# Refining a minibinder against thioredoxin

The binder covered the surface around the active-site loop of a Eubacteriales thioredoxin. There, a tryptophan, a tyrosine and several aliphatic side chains formed a largely nonpolar patch with a charged rim.

Target sequence: MKAMEINREQFEQMVNGEKAVLIDFWAPWCGYCRRLGPAYEKIAEEYNGGGLLTVGKVNIDEEKELAEKEKIEVIPTLVLYKNGTAVDSIVAPESKAMIEAFIEQALKK

Starting binder, 79 residues: NAEEELYALLMRFLAELREEGVDEDTLDQIREAGSEGPREDFQVRILERTFLDRLRGNPEAQRAVREYFERVKAVLARQ

Modelled complex:
């Protein structure tokens, strides 16, 4: 399944649910965000449909207040959430392997 | 017009970054982000922070980023 495009309401429901949530905060005008896209979609295909992690993305142009509330200062930024709380983040990972390592470490927290 | 001014600012900025030793791949990424143009204060703030983050370890390039965005803000304020 592709990464879910998430609005503010969906974000609140998902991060407060039982599954961990990985969010890519991105924007269309960010070339580096677009270059990350294929790797992130592979992560989404591997994890969405499983029981432990939901993989989504937030377009900060459409969700400015959410990005500000979550203190997103640079893009792309990936944040992992558990039980309503951001447990870790990584800025501009360069590969699918870096995203996988980040997920594995953040899920242990 | 403002679009022509912003484009000229971007081109001078990229030339300055190249003079400060910024690699071509980083310059290409900055050109892509800058050519789509900041539109709102929110976008301009994040773009500036993103460029500063990309140029960690190069304080002269980071100074150029801050000067570029001061000029961008001035152009946008005149609209």
């Amino acid at each position: 399944m592709k990464a879910m495009e998430i609005n503010r309401e969906q974000f609140e429901q998902m991060v407060n649910g039982e599954k961990a949530v990985l969010i890519d905060f991105w924007a269309p005008w960010c070339g580096y965000c677009r270059r990350l896209g294929p790797a992130y979609e592979k992560i989404a295909e591997e994890y969405n449909g499983g029981g432990l992690l939901t993989v989504g993305k937030v377009n900060i142009d459409e969700e400015k207040e959410l990005a500000e509330k979550e203190k997103i200062e640079v893009i792309p930024t990936l944040v992992l959430y558990k039980n309503g709380t951001a447990v870790d983040s990584i800025v501009a990972p360069e590969s699918k392997a870096m995203i996988e390592a980040f997920i594995e470490q953040a899920l242990k927290k | 017009n403002a679009e022509e001014e912003l484009y000229a600012l971007l081109m001078r900025f990229l030339a300055e970054l190249r003079e400060e030793g910024v690699d071509e791949d980083t310059l290409d990424q900055i050109r892509e982000a800058g050519s789509e143009g900041p539109r709102e204060d929110f976008q301009v703030r994040i773009l500036e922070r993103t460029f500063l983050d990309r140029l960690r370890g190069n304080p002269e390039a980071q100074r150029a980023v801050r000067e570029y965005f001061e000029r961008v803000k001035a152009v946008l304020a005149r609209q």

The binder's helix 2 lay along target Trp29, Tyr32, Arg34 and Arg35, while helix 3 reached from that tryptophan across target Ile60, Val74 and Ile75. All structures and effects on binding described here were computed, not measured. Each candidate was made from, and compared with, the best design so far, called the incumbent.

## 1. Arg45→Pro and Arg49→Val

Given Arg45→Pro and Arg49→Val, the candidate was expected to fall far short of the incumbent in binding. On helix 3, Arg45 had grazed target Glu68 and Arg49 had rested against target Glu73; afterward, the binder could not be placed reliably. Proline may have disrupted the helix, but the two effects were not separated. Neither change was kept.

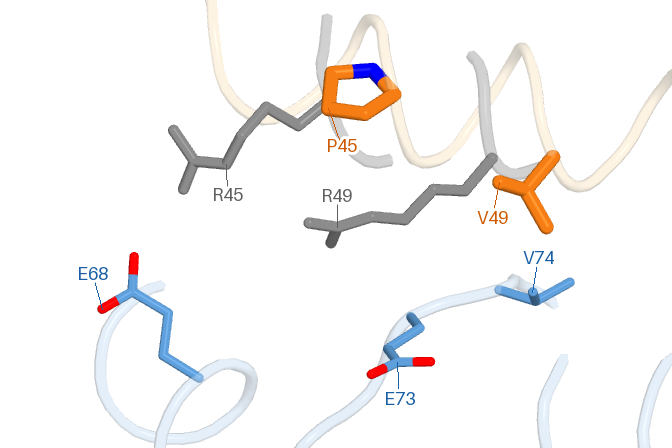
Arg45→Pro and Arg49→Val near target Glu68, Glu73 and Val74, with old side chains gray, new ones orange and target residues blue. Here and below, any dashes link polar atoms that lie close in one sampled model; a bond that most other predictions lack is treated as absent in the text.

## 2. Glu36→Val

With Glu36→Val, the binder was predicted to bind about as well as before. Valine preserved this helix 2 position's contact with target Trp29 but gave up its salt bridge to Arg34. The bridge from binder Glu32 to target Arg35 also disappeared, suggesting that these charge pairs added little. Glu36 stayed.

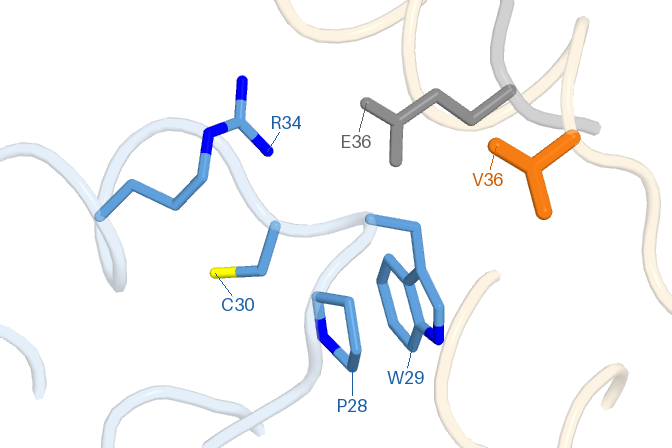
Glu36→Val beside target Trp29 and Arg34.

## 3. Glu40→Met

Glu40→Met merited a look because it greatly impaired predicted binding. This binder loop residue had no stable target contact, yet its replacement left the binding arrangement uncertain. The contacts did not explain the loss, and the change was dropped.

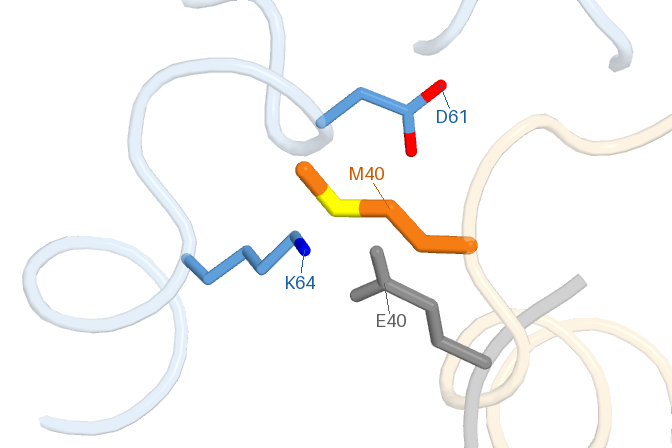
Glu40→Met, overlaid on the earlier design's pose, near target Asp61 and Lys64.

## 4. Asp28→Tyr

Carrying Asp28→Tyr, the candidate was expected to roughly equal the incumbent. The helix 2 aspartate had only brushed target Arg35, and tyrosine found no lasting partner. Binder Glu32 again lost its bridge to that arginine without evident cost. The incumbent stood.

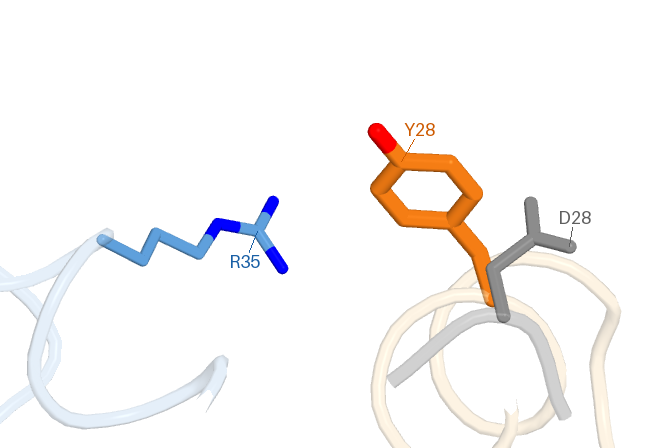
Asp28→Tyr near target Arg35.

## 5. Arg49→Ile and Arg54→Val

With Arg49→Ile and Arg54→Val, the binder was predicted to bind worse. These helix 3 arginines had lain against target Glu73 and Tyr32, respectively, and no dependable complex emerged without them. Shorter, beta-branched side chains may have sacrificed reach or helix stability, though neither change could be blamed individually. Both were discarded.

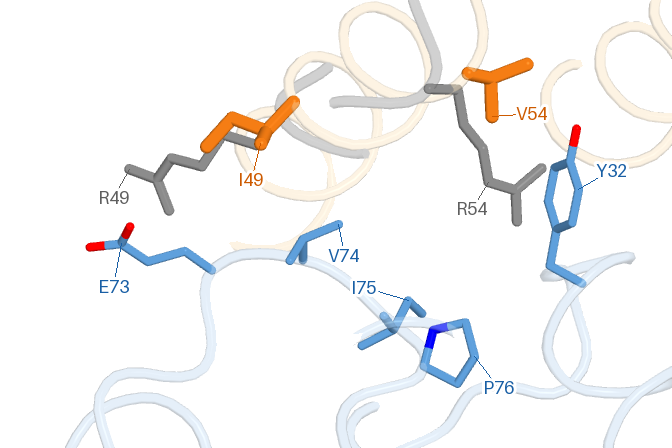
Arg49→Ile and Arg54→Val near target Tyr32, Glu73 and Val74.

## 6. Asp53→His

Asp53→His merited a look because it improved predicted binding. On helix 3, aspartate had touched target Val74, whereas histidine reached both Val74 and Val91. A larger, mostly neutral ring probably suited these nonpolar neighbors better than a carboxylate did. This candidate became the incumbent.

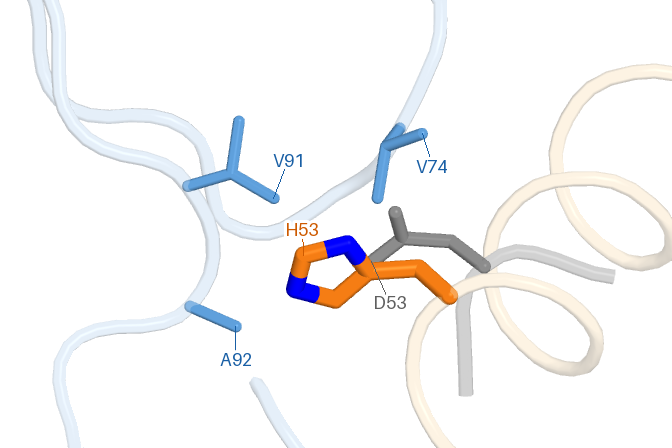
Asp53→His beside target Val74, Val91 and Ala92.

## 7. Glu40→Tyr

Given Glu40→Tyr, the candidate was expected to fall short of the new incumbent. In that design, the loop glutamate formed a salt bridge with target Lys64; tyrosine made no consistent contact. Losing the bridge may have mattered, but methionine had hurt when none was seen, so glutamate might also have supported the loop itself. Glu40 was retained.

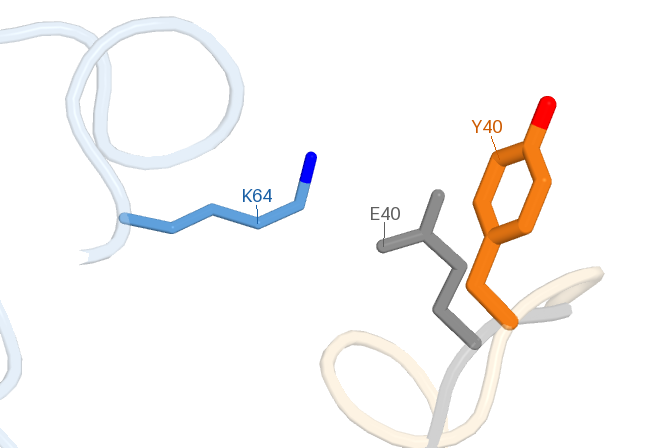
Glu40→Tyr near target Lys64.

## 8. Phe42→Leu and Ile46→Val

With Phe42→Leu and Ile46→Val in helix 3, weaker binding was predicted. Phenylalanine had spanned target Ile60, Lys64 and Glu68, while leucine reached only Lys64. Valine retained isoleucine's contacts with target Trp29, Ile60 and Ile75 but lost Glu73. Together, the smaller side chains seemed to fill the interface less well, and neither was kept.

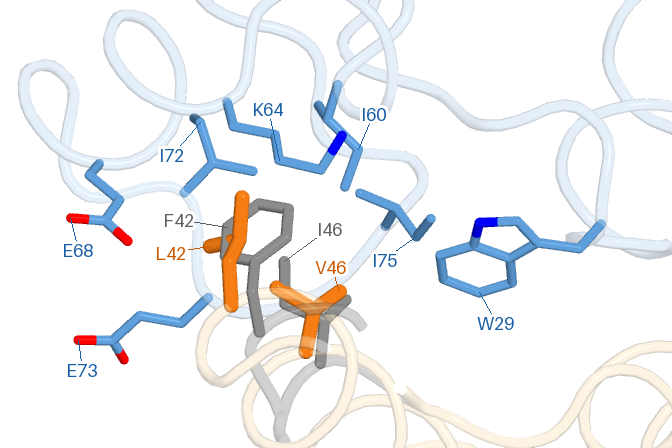
Phe42→Leu and Ile46→Val among target Trp29, Ile60, Lys64 and Ile75.

## 9. Thr50→Trp

Thr50→Trp was notable because it sharply weakened modelled binding. The helix 3 threonine had nestled against target Tyr32 and Val74 and hydrogen-bonded to the backbone of Ile75. With tryptophan, no reliable placement was found. The bulky ring probably crowded this site while removing a well-placed hydroxyl, and Thr50 stayed.

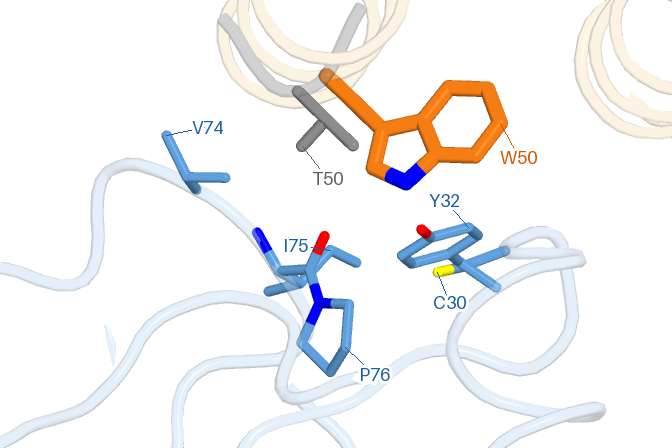
Thr50→Trp near target Tyr32, Val74 and Ile75.

## 10. Leu47→Met

Given Leu47→Met, the candidate was expected to far surpass the incumbent. Both side chains met target Trp29 from helix 3, but the surroundings changed. Binder Gln29 gained a hydrogen bond to the backbone of target Tyr32, binder Ala33 reached target Trp29, and binder Phe42 reached target Ala67.

Meanwhile, binder Gln43 lost its packing against target Trp29, as did binder Thr50 against target Tyr32 and Val74. Flexible, unbranched methionine may have let the helices settle better around the tryptophan. The change was carried forward.

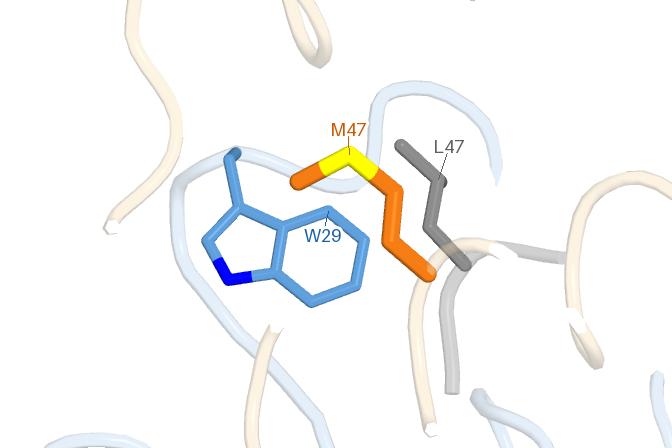
Leu47→Met against target Trp29.

## 11. Gln29→Met and Ala33→Met

With Gln29→Met and Ala33→Met in helix 2, the binder was predicted to bind better. Met29 traded the backbone hydrogen bond for packing against target Gly31 and Tyr32. Where alanine had touched only target Trp29, Met33 extended along Trp29, Cys30, Gly31 and Tyr32. Binder Arg54 also gained a salt bridge to target Glu94. Broader nonpolar coverage of the active site plausibly helped, and both changes entered the incumbent, sharing the credit.

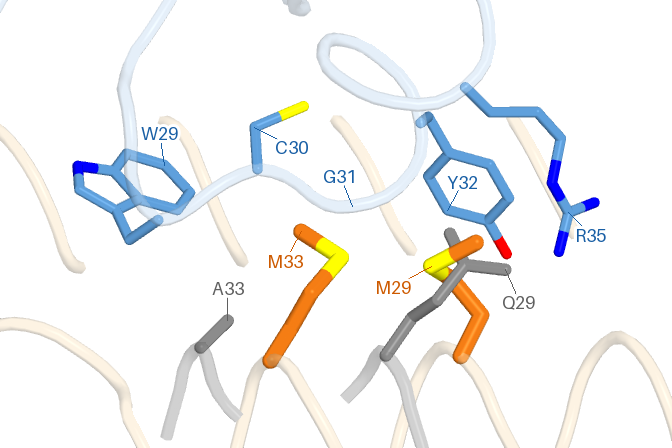
Gln29→Met and Ala33→Met along target Trp29, Cys30, Gly31 and Tyr32.

## 12. Gln43→Trp

Gln43→Trp deserved attention because it impaired predicted binding. The helix 3 glutamine had touched target Trp29 and Asp61, hydrogen-bonding to the latter. Tryptophan added contacts with target Ile60 and Lys64 but lost that bond. Extra packing apparently could not replace a polar partner for the aspartate, and Gln43 remained.

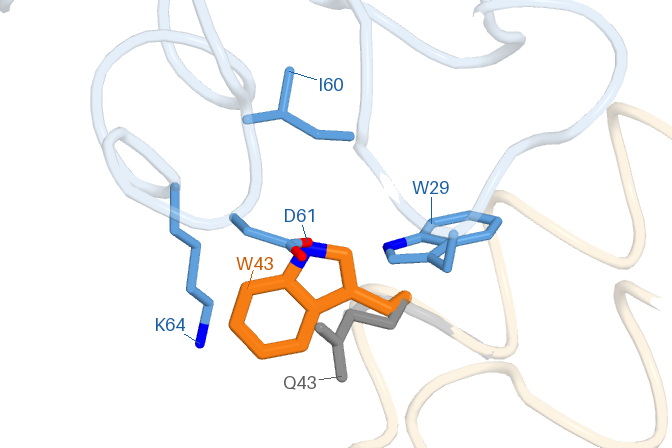
Gln43→Trp among target Trp29, Ile60, Asp61 and Lys64.

## 13. Met33→Val

Carrying Met33→Val, the candidate was expected to trail the incumbent by a wide margin. Valine still touched target Trp29 and Cys30 from helix 2, but no longer Gly31 or Tyr32. A salt bridge formed between binder Glu36 and target Arg34, while one between binder Arg45 and target Glu68 vanished. Methionine's reach appeared important, and it stayed.

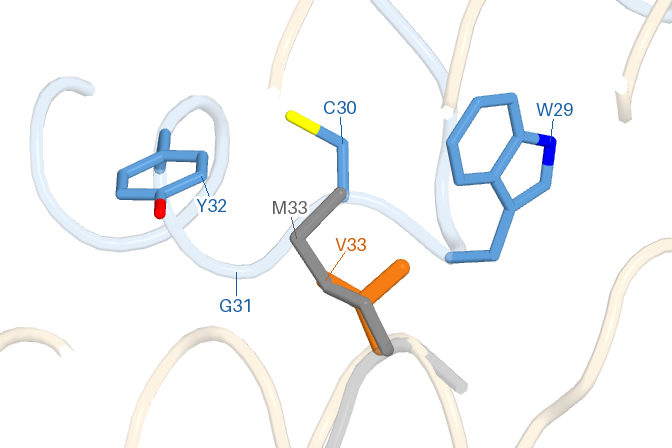
Met33→Val beside target Trp29, Cys30, Gly31 and Tyr32.

## 14. Ile30→Ala and Phe42→Pro

With Ile30→Ala and Phe42→Pro, much weaker binding was predicted. Alanine lost a glancing helix 2 contact with target Tyr32, and proline in helix 3 lost target Ile60. The binder shifted, and its Met33 came away from target Trp29 and Cys30. Either change could have disturbed the helices, and both were rejected.

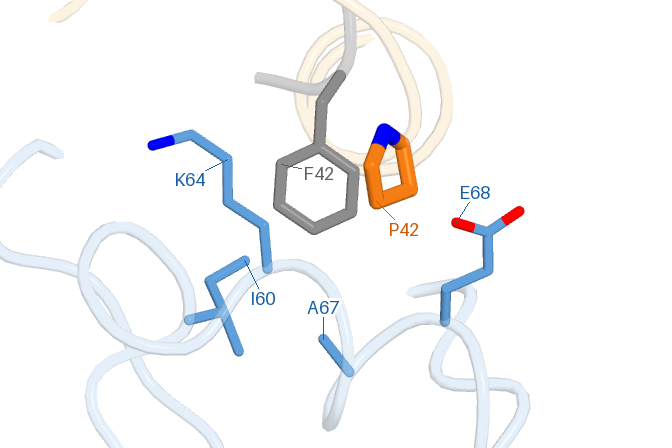
Phe42→Pro near target Ile60, Lys64 and Glu68.

## 15. Glu32→Ala and Met47→Ala

Glu32→Ala with Met47→Ala was of interest because the pair weakened modelled binding. On helix 2, Ala32 lost the salt bridge to target Arg34, although binder Glu36 picked one up. On helix 3, Ala47 still touched target Trp29, presumably over less surface than methionine. Neither change was kept.

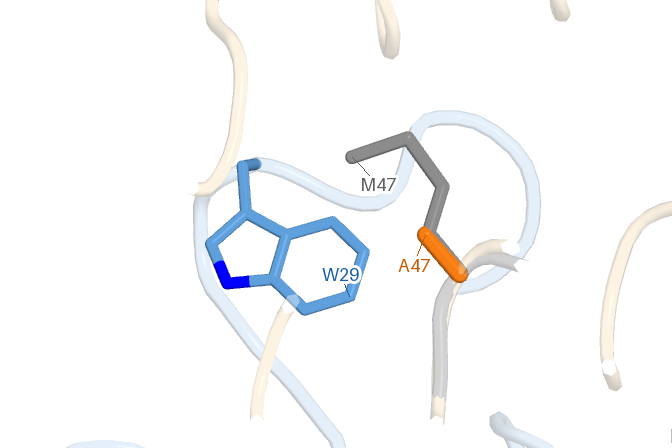
Met47→Ala beside target Trp29.

## 16. Met47→Ala

Given Met47→Ala alone, the candidate was expected to fall far below the incumbent. Contact with target Trp29 persisted, but binder Met29 lost target Gly31 and binder Met33 lost target Tyr32. Met47, which was retained, thus seemed to help seat the neighboring helix. Why the loss had been milder alongside Glu32→Ala remained unclear.

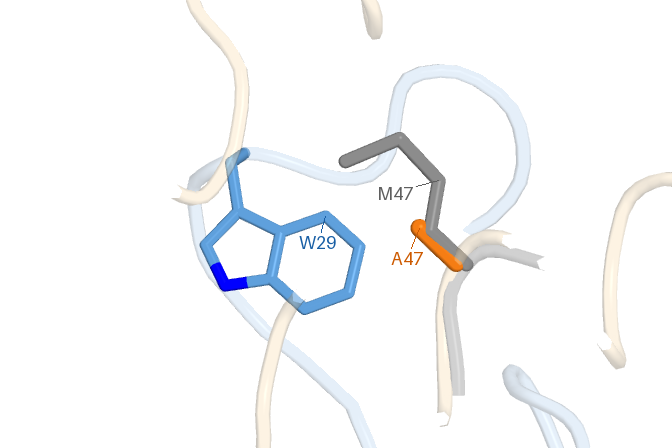
Met47→Ala as a single change, next to target Trp29.

## 17. Arg49→Ser

With Arg49→Ser, the binder was predicted to bind much as before. Serine maintained the helix 3 contact with target Glu73, so arginine's length and charge appeared dispensable. The losses in candidates 1 and 5 may therefore have come from the accompanying changes, or from beta-branching here. The incumbent stood.

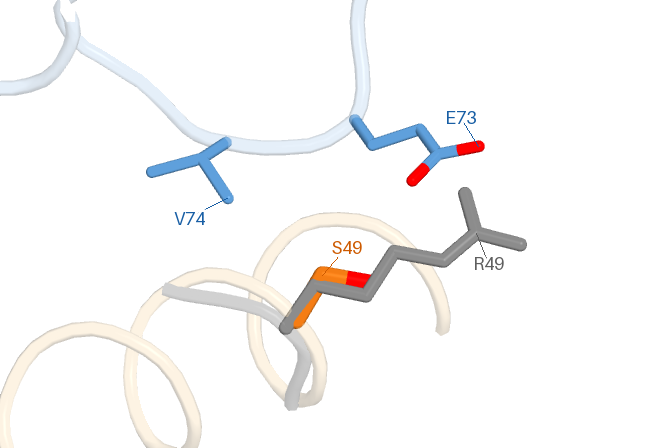
Arg49→Ser near target Glu73 and Val74.

## 18. Glu32→Val and Arg54→Tyr

Glu32→Val with Arg54→Tyr merited a look because predicted binding hardly moved. On helix 2, valine reduced the salt bridge with target Arg34 to a faint touch. On helix 3, tyrosine kept contact with target Tyr32 and added Ala92, shedding both a bridge to Glu94 and a close approach to the like-charged Arg35. Gains and losses may have cancelled, and neither change was adopted.

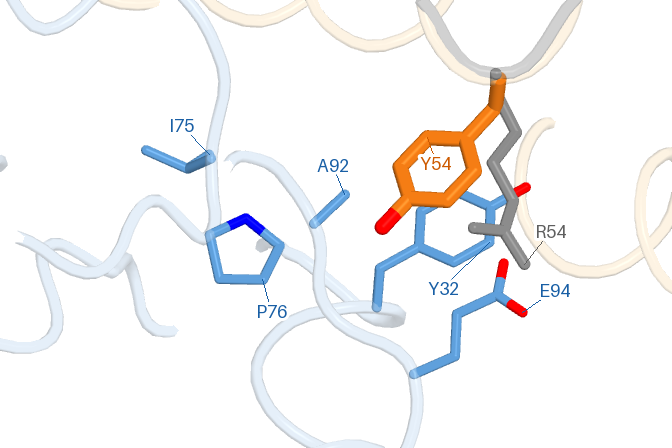
Arg54→Tyr among target Tyr32, Ala92 and Glu94.

## What this target wants from a binder

The best design was candidate 11, which combined Gln29→Met, Ala33→Met, Leu47→Met and Asp53→His. It was predicted to bind far better than the starting design, with a confidently modelled interface.

Final sequence: NAEEELYALLMRFLAELREEGVDEDTLDMIREMGSEGPREDFQVRIMERTFLHRLRGNPEAQRAVREYFERVKAVLARQ

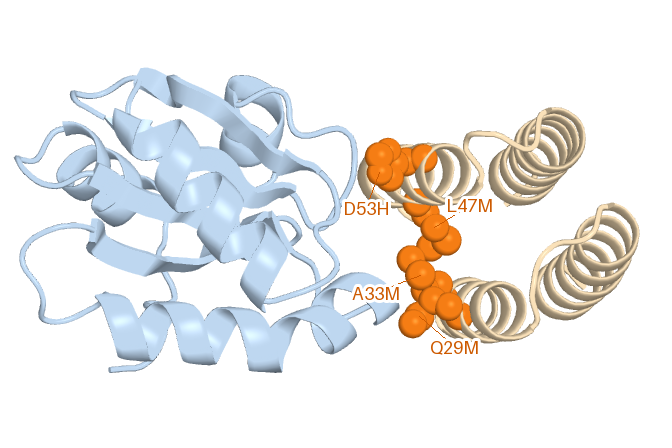
The final complex, with the target pale blue, the binder pale orange and side chains that differ from the start as orange spheres.

The predictions favored long, flexible, nonpolar side chains over the target stretch from Trp29 to Tyr32. Methionine at binder positions 33 and 47 had the clearest support, while binder Met29 was tested only in a pair. Beside them, the favored designs kept bulky Phe42 and Ile46 against target Ile60, and His53 against target Val74 and Val91. They also kept compact hydrogen-bonding residues: Gln43 for target Asp61, and Thr50 for the backbone of target Ile75.

Several charged rim positions on the binder tolerated replacement, but its loop residue Glu40 did not. The predictions argued against shortening the central nonpolar side chains, putting tryptophan at the hydrogen-bonding positions and, on the evidence of paired changes, introducing proline into helix 3.